The antitoxin from Bacteroidota studied here, part of an addiction module, posed a problem of mixed chemistry. Its helices expose aliphatic and aromatic side chains among many charged ones, so a binder had to cover nonpolar surface while accommodating the charges alongside it. Structures and outcomes alike were computed, and every statement about binding rests on a prediction for the interface, not on a measurement.

Target sequence: MATIQVQIQDDLVQRFGVEAIKRMIDDELAYQRFRLLEEGVQAALQQAEGVNWDKEFEEARQKAFDEYRKKREPNA

Starting design, a 69-residue minibinder: SPVAALMTLLRLINQVKAARTKGELREIIDDLEGLKADVEEQIKKGNAEQLQKIISTVEEVIAYAKRRL

Predicted complex (target, then binder):
């Protein structure tokens, strides 16, 4: 957990109040965290799908190669 | 499976983004709680570090959706 100090102009403090300003900051940080969560899920899916597709592609290619070789050299 | 859980989670995240009413958010929160329960059950059947990370992410999405209520 980190703590920061933020300087805020007096007219803004008078108009909105400290609690409202704190709420504005908290809302923006919550939204940004939600965006990071989405990005993390998208990245995890892309990595998993890439691995699965590469594996299936290699298995399909090997299967096709074995079938071709079997026709030419049945006892190999 | 972790992939199926992630796909469901992403769909629910997109629903949170598109939600315009508190009723919609409550329905999405219920769906997120269901996904959490399903993944927790999968963990009981087999330890998977990835499934625990999915639980943590679901909990954070629920917290964000509840913040908007």
């Amino acid at each position: 957990m980190a703590t920061i100090q933020v300087q805020i102009q007096d007219d803004l403090v008078q108009r909105f109040g400290v609690e409202a300003i704190k709420r504005m900051i908290d809302d923006e940080l919550a939204y940004q965290r939600f965006r990071l969560l989405e990005e993390g899920v998208q990245a995890a899916l892309q990595q998993a799908e890439g691995v699965n597709w590469d594996k299936e592609f290699e298995e399909a290619r090997q299967k096709a190669f074995d079938e071709y070789r079997k026709k030419r050299e049945p006892n190999a | 499976s972790p992939v199926a859980a992630l796909m469901t989670l992403l769909r629910l995240i997109n629903q949170v983004k598109a939600a315009r009413t508190k009723g919609e958010l409550r329905e999405i929160i219920d769906d997120l709680e269901g996904l959490k329960a399903d993944v927790e059950e999968q963990i009981k059947k087999g330890n998977a570090e990835q499934l625990q990370k999915i639980i943590s992410t679901v909990e954070e999405v629920i917290a964000y959706a509840k913040r908007r209520l």

In the starting model, the binder's first helix lay along the target from Phe34 to Leu45, and its third helix covered the stretch from Asp26 to Leu37. This design served as the current lead until a variant surpassed it.

Carrying glutamate 60 to proline and tyrosine 64 to isoleucine, the binder was predicted to attach far less firmly. Glu60 had formed a salt bridge with the target's Arg33 and touched Leu37, while Tyr64 had rested on the target's Ala30, Tyr31 and Phe34. The variant could not be placed reliably. Proline can disrupt a helix and isoleucine lacks a broad ring, but this design could not separate the two effects.

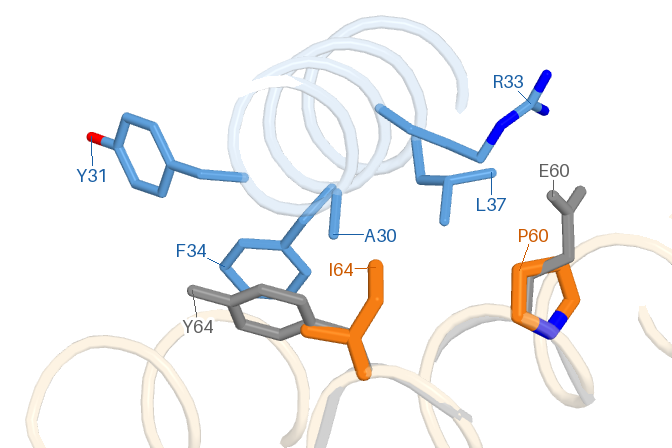
Glutamate 60 to proline and tyrosine 64 to isoleucine, overlaid on the earlier pose near target Arg33, Phe34 and Leu37, with old side chains gray, new ones orange and target residues blue. Only one of the repeated predictions is pictured each time, with dashes for its possible hydrogen bonds; a bond that most other predictions lack is treated as absent in the text.

With glutamate 60 to lysine and arginine 67 to histidine, predicted affinity was about that of the current lead. Lys60 kept the contact with the target's Leu37 but lost the salt bridge. Arg67 had paired with the target's Asp27, bonded to the Asp26 backbone and sat near the like-charged Arg23. His67 hydrogen-bonded to Asp27 and still touched Ala30, suggesting that the original ion pairs were replaceable.

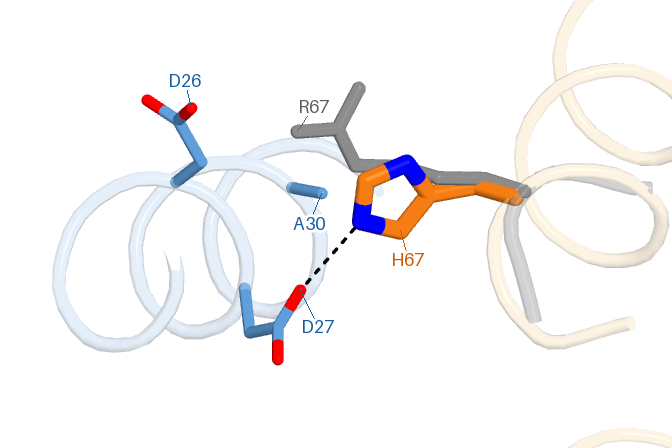
Arginine 67 to histidine near target Asp26, Asp27 and Ala30, with the old binder overlaid on the new pose.

The glutamate 60 to arginine mutation alone seemed to do little to modelled binding. The new side chain still lay against the target's Leu37, and tolerance of the charge reversal implied that the bridge to Arg33 contributed little.

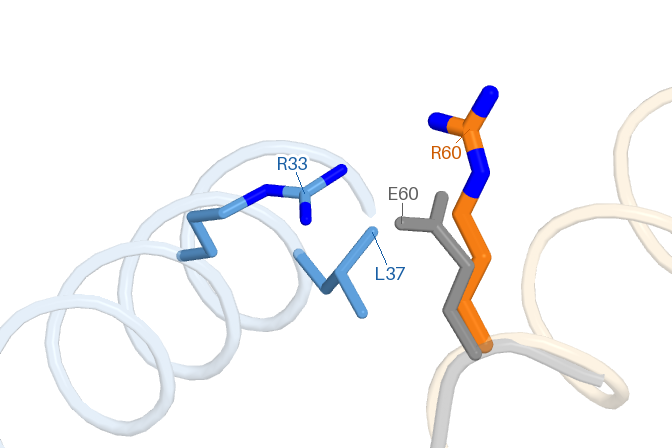
Glutamate 60 to arginine beside target Arg33 and Leu37.

Given valine 61 to phenylalanine, the binder was expected to hold less firmly. Val61 had only grazed the target's Phe34 and Leu37, and the ring engaged both. However, binder Leu10 lost the target's Val41 and binder Thr57 lost Leu37, so the added bulk may have pried neighbouring contacts apart.

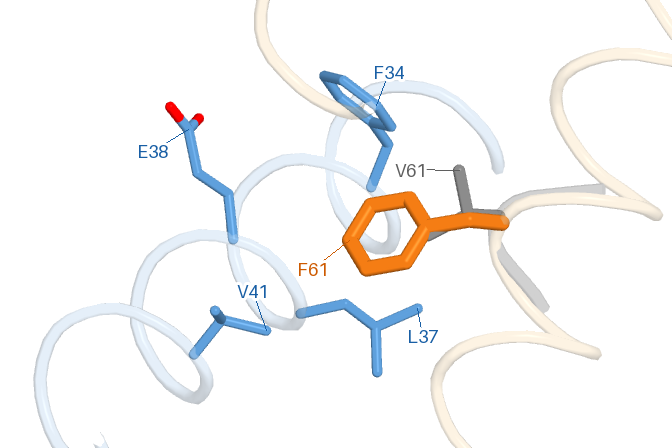
Valine 61 to phenylalanine among target Phe34, Leu37, Glu38 and Val41.

For tyrosine 64 to isoleucine alone, computed affinity was far lower than the current lead's, and no dependable pose emerged. A shorter, branched side chain presumably could not replace the ring across the target's Ala30, Tyr31 and Phe34. This mutation was therefore enough to produce a decline like that seen with proline present.

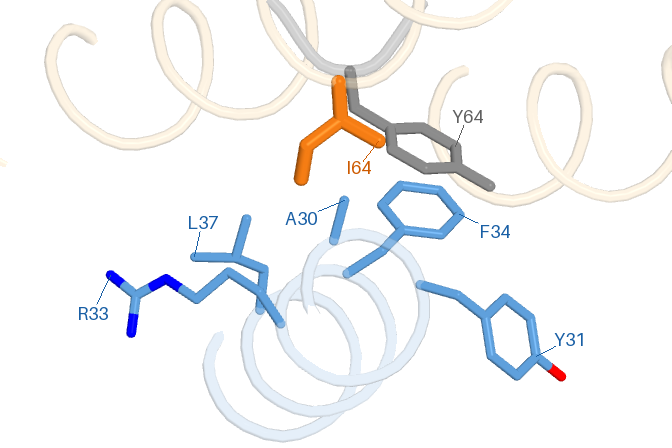
Tyrosine 64 to isoleucine near target Ala30, Tyr31 and Phe34.

Combining tyrosine 64 to isoleucine with lysine 66 to glutamate appeared to hurt predicted binding severely. The pose was again uncertain. Binder Lys66 had made no consistent contact with the target, and reversing its charge did not compensate for the missing ring.

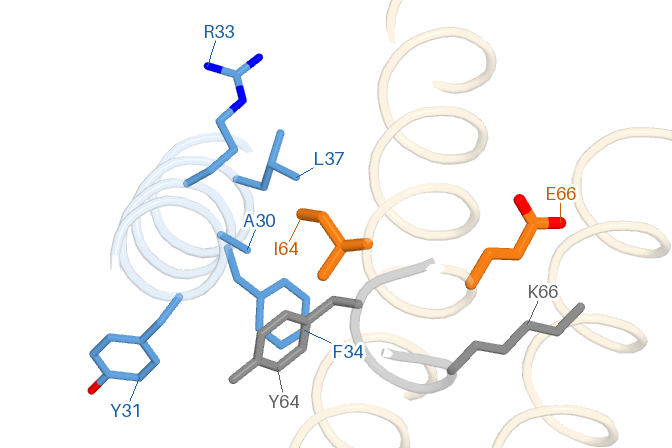
Tyrosine 64 to isoleucine and lysine 66 to glutamate, with target Ala30, Tyr31 and Phe34.

Bearing arginine 67 to leucine, the binder was predicted to attach about as firmly as before. Leu67 gave up all the polar interactions and merely brushed the target's Asp27 and Ala30. Arginine's attraction to Asp27 may have been offset by repulsion from the target's Arg23.

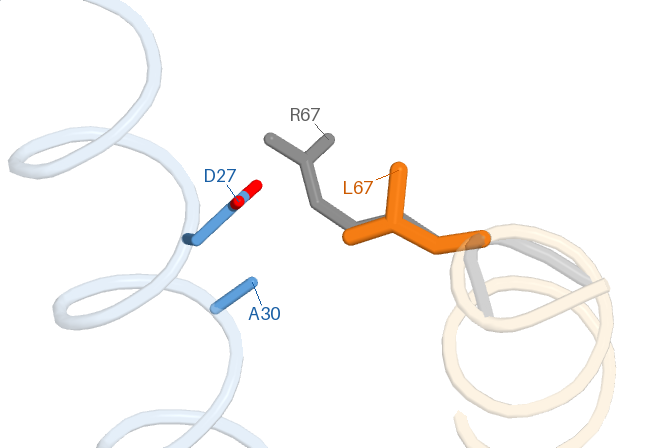
Arginine 67 to leucine near target Asp27 and Ala30, with the old binder overlaid on the new pose.

The lysine 17 to arginine variant had about the same modelled affinity as the current lead. Both side chains lay on the target's Phe34 and formed a salt bridge with Glu38, so either cation apparently served. Elsewhere, binder Val3 reached the target's Trp53 while binder Leu10 left Leu45.

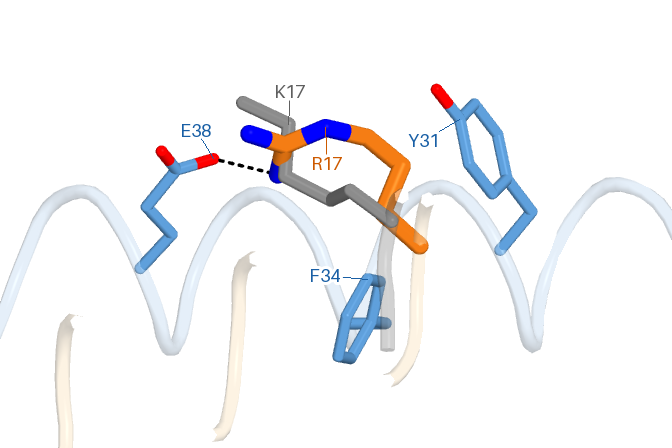
Lysine 17 to arginine beside target Tyr31, Phe34 and Glu38.

Together, methionine 7 to isoleucine and isoleucine 13 to methionine seemed to help predicted binding. Met7 had touched only the target's Leu45, whereas Ile7 also met Glu56, Phe57 and Ala60. Flexible Met13 added the target's Leu37 to the existing Phe34 and Glu38 contacts. Binder Val3 settled on the target's Val51 and Trp53, and binder Ala4 formed a backbone hydrogen bond with Glu56, although contacts with Ala44 and Leu45 were trimmed. Broader burial probably explained the gain, which could not be assigned to either mutation alone. Both were carried forward in the new current lead.

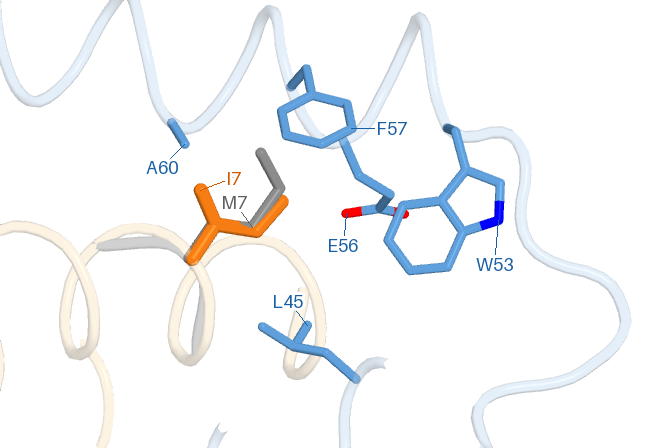
Methionine 7 to isoleucine among target Leu45, Trp53, Glu56, Phe57 and Ala60, with the old binder overlaid on the new pose.

With glutamate 27 to arginine, the binder was expected to attach less firmly than this lead. Glu27, on the binder's second helix, had lain against the target's Lys71, but arginine found no lasting partner, plausibly because like charges repel. Binder Val3 and Ala4 also lost contacts.

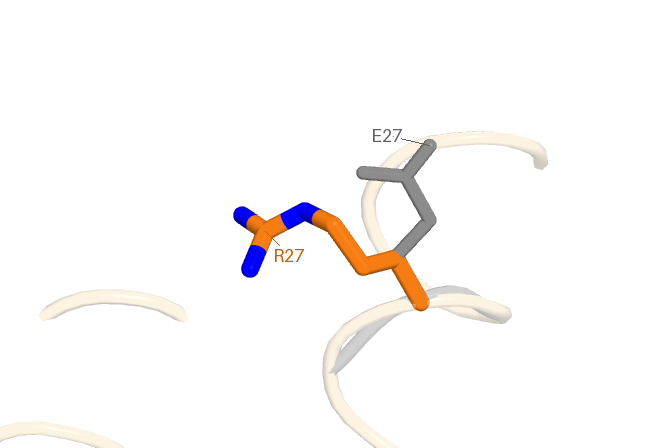
Glutamate 27 to arginine, with the old binder overlaid on the new pose and no target residue close enough to draw.

Predicted affinity for the leucine 10 to valine variant was lower than the current lead's. Leu10 had spanned the target's Val41 and Gln42, whereas valine retained only Gln42. Binder Leu6 also lost Val41, suggesting that this patch needed leucine's reach.

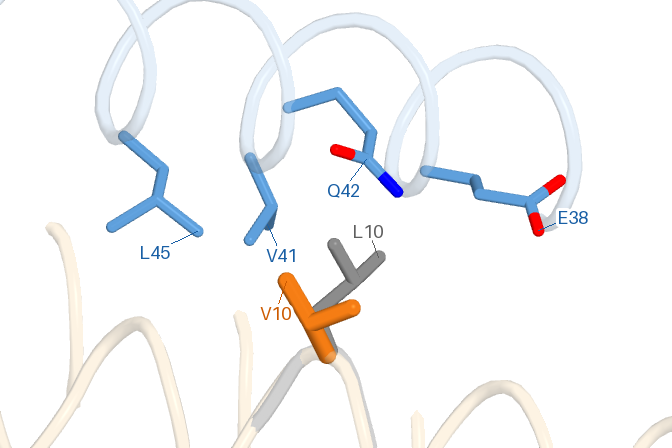
Leucine 10 to valine near target Glu38, Val41, Gln42 and Leu45.

The pairing of isoleucine 7 to tryptophan with tyrosine 64 to tryptophan seemed to hurt modelled binding greatly. Trp64 preserved the contacts with the target's Ala30, Tyr31 and Phe34, but Trp7 kept only Leu45. The pose shifted, and binder Val3 left the target's Val51 and Trp53. Crowding at position 7 was a plausible cause, though neither mutation was tested alone.

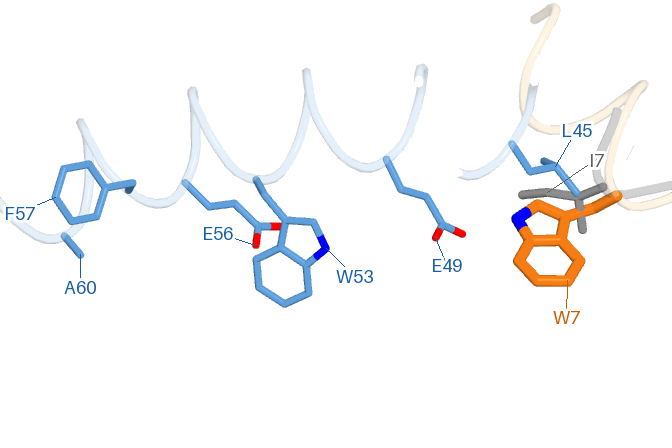
Isoleucine 7 to tryptophan near target Leu45, Trp53, Glu56, Phe57 and Ala60.

Carrying glutamate 60 to isoleucine, the binder was predicted to hold with roughly equal firmness. Nonpolar contact with the target's Arg33 replaced the salt bridge, and Leu37 remained covered, again indicating that this position needed no particular charge.

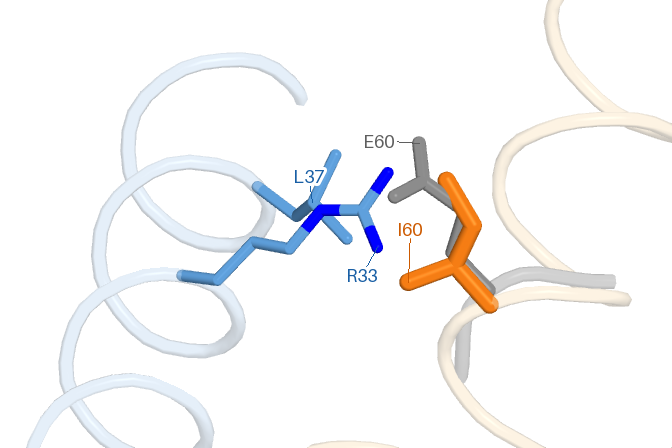
Glutamate 60 to isoleucine beside target Arg33 and Leu37.

The aspartate 31 to glutamine variant's computed affinity fell below that of the current lead. Binder Asp31 had formed a salt bridge with the target's Lys71 despite lying close to Glu67. Neutral glutamine engaged neither, and contacts at the binder's N-terminus were lost, so the attraction had probably outweighed the repulsion.

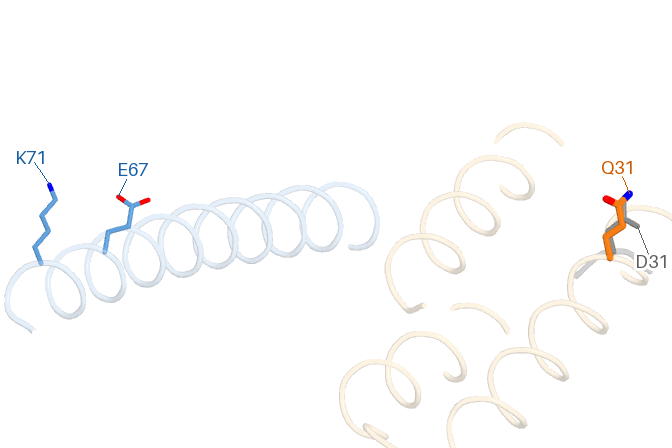
Aspartate 31 to glutamine near target Glu67 and Lys71.

Isoleucine 7 to alanine, made with valine 16 to threonine, appeared to hurt predicted binding. Ala7 scarcely reached the target's Leu45 and lost Glu56, Phe57 and Ala60, while binder Val3 left Val51 and Trp53. Thr16 still touched the target's Phe34. The contacts pointed to an underfilled site at position 7, but the added polarity at 16 could also have contributed.

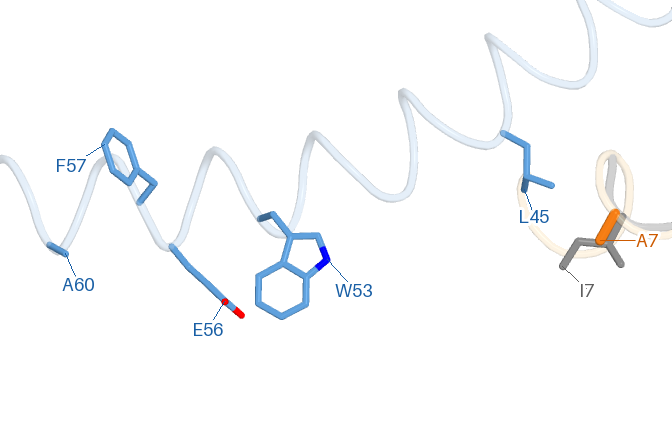
Isoleucine 7 to alanine near target Leu45, Glu56, Phe57 and Ala60.

With arginine 67 to tyrosine, the binder was predicted to attach more firmly. Tyr67 lay against the target's Asp27 and Ala30 and hydrogen-bonded to both the side chain and the backbone of Asp27, replacing arginine's salt bridge and its bond to Asp26. Histidine and leucine had also removed the charge near the target's Arg23 without benefit, albeit in the starting background, so the gain likely came from combining a larger ring with hydrogen bonding. The mutation was carried forward into the current lead.

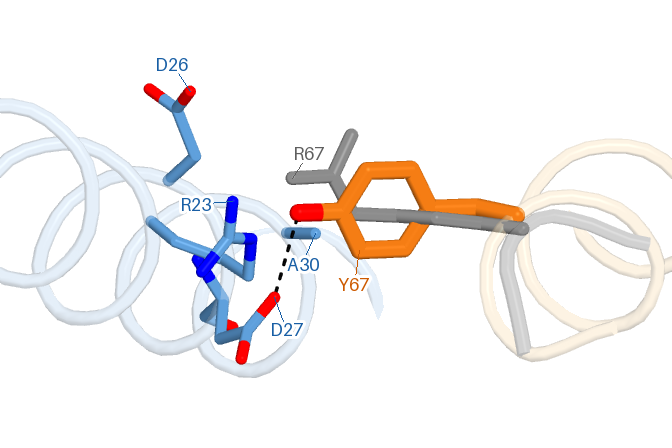
Arginine 67 to tyrosine near target Arg23, Asp26, Asp27 and Ala30.

With valine 16 to isoleucine and lysine 53 to phenylalanine, expected affinity was lower than the updated lead's. Ile16 touched the target's Phe34 as valine had, and Phe53 only skimmed the target's Gly40 and Ala44, where lysine had made no regular contact. Binder Ser1 and Val3 lost interactions, but the local contacts did not explain why.

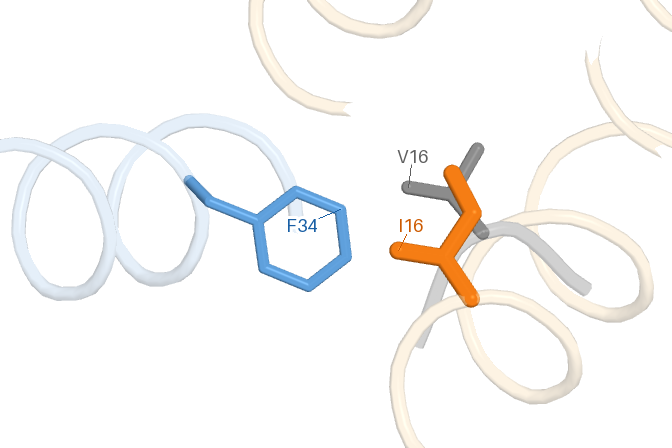
Valine 16 to isoleucine beside target Phe34.

The best design overall combined methionine 7 to isoleucine, isoleucine 13 to methionine and arginine 67 to tyrosine. Its interface was modelled with confidence, and its predicted binding was far better than that of the starting design.

Best design: SPVAALITLLRLMNQVKAARTKGELREIIDDLEGLKADVEEQIKKGNAEQLQKIISTVEEVIAYAKYRL

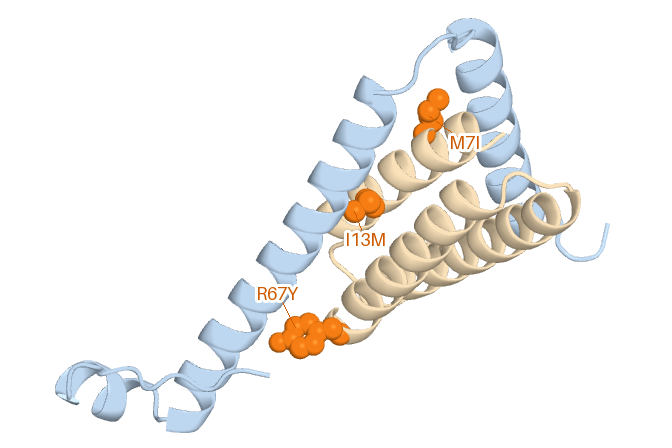
The whole final complex, with the target pale blue, the binder pale orange and the side chains that differ from the start as orange spheres.

The predictions favored a binder with closely fitted nonpolar side chains on its first helix: Leu10 on the target's Val41 and, as a pair, Ile7 against Phe57 and Ala60 with Met13 across Phe34 and Leu37. They also favored tyrosines on the third helix, at 64 over the target's Ala30, Tyr31 and Phe34 and at 67 for hydrogen bonding to Asp27. Acidic residues at binder positions 27 and 31 suited the target's Lys71. Position 17 accepted either lysine or arginine opposite the target's Glu38, and position 60 tolerated acidic, basic or aliphatic side chains. The changes to avoid were isoleucine at 64, a shorter side chain at 10, a bulky ring at 61 and loss of the negative charge at 27 or 31. Very large or very small residues at 7 were also suspect, though they were seen only alongside other mutations.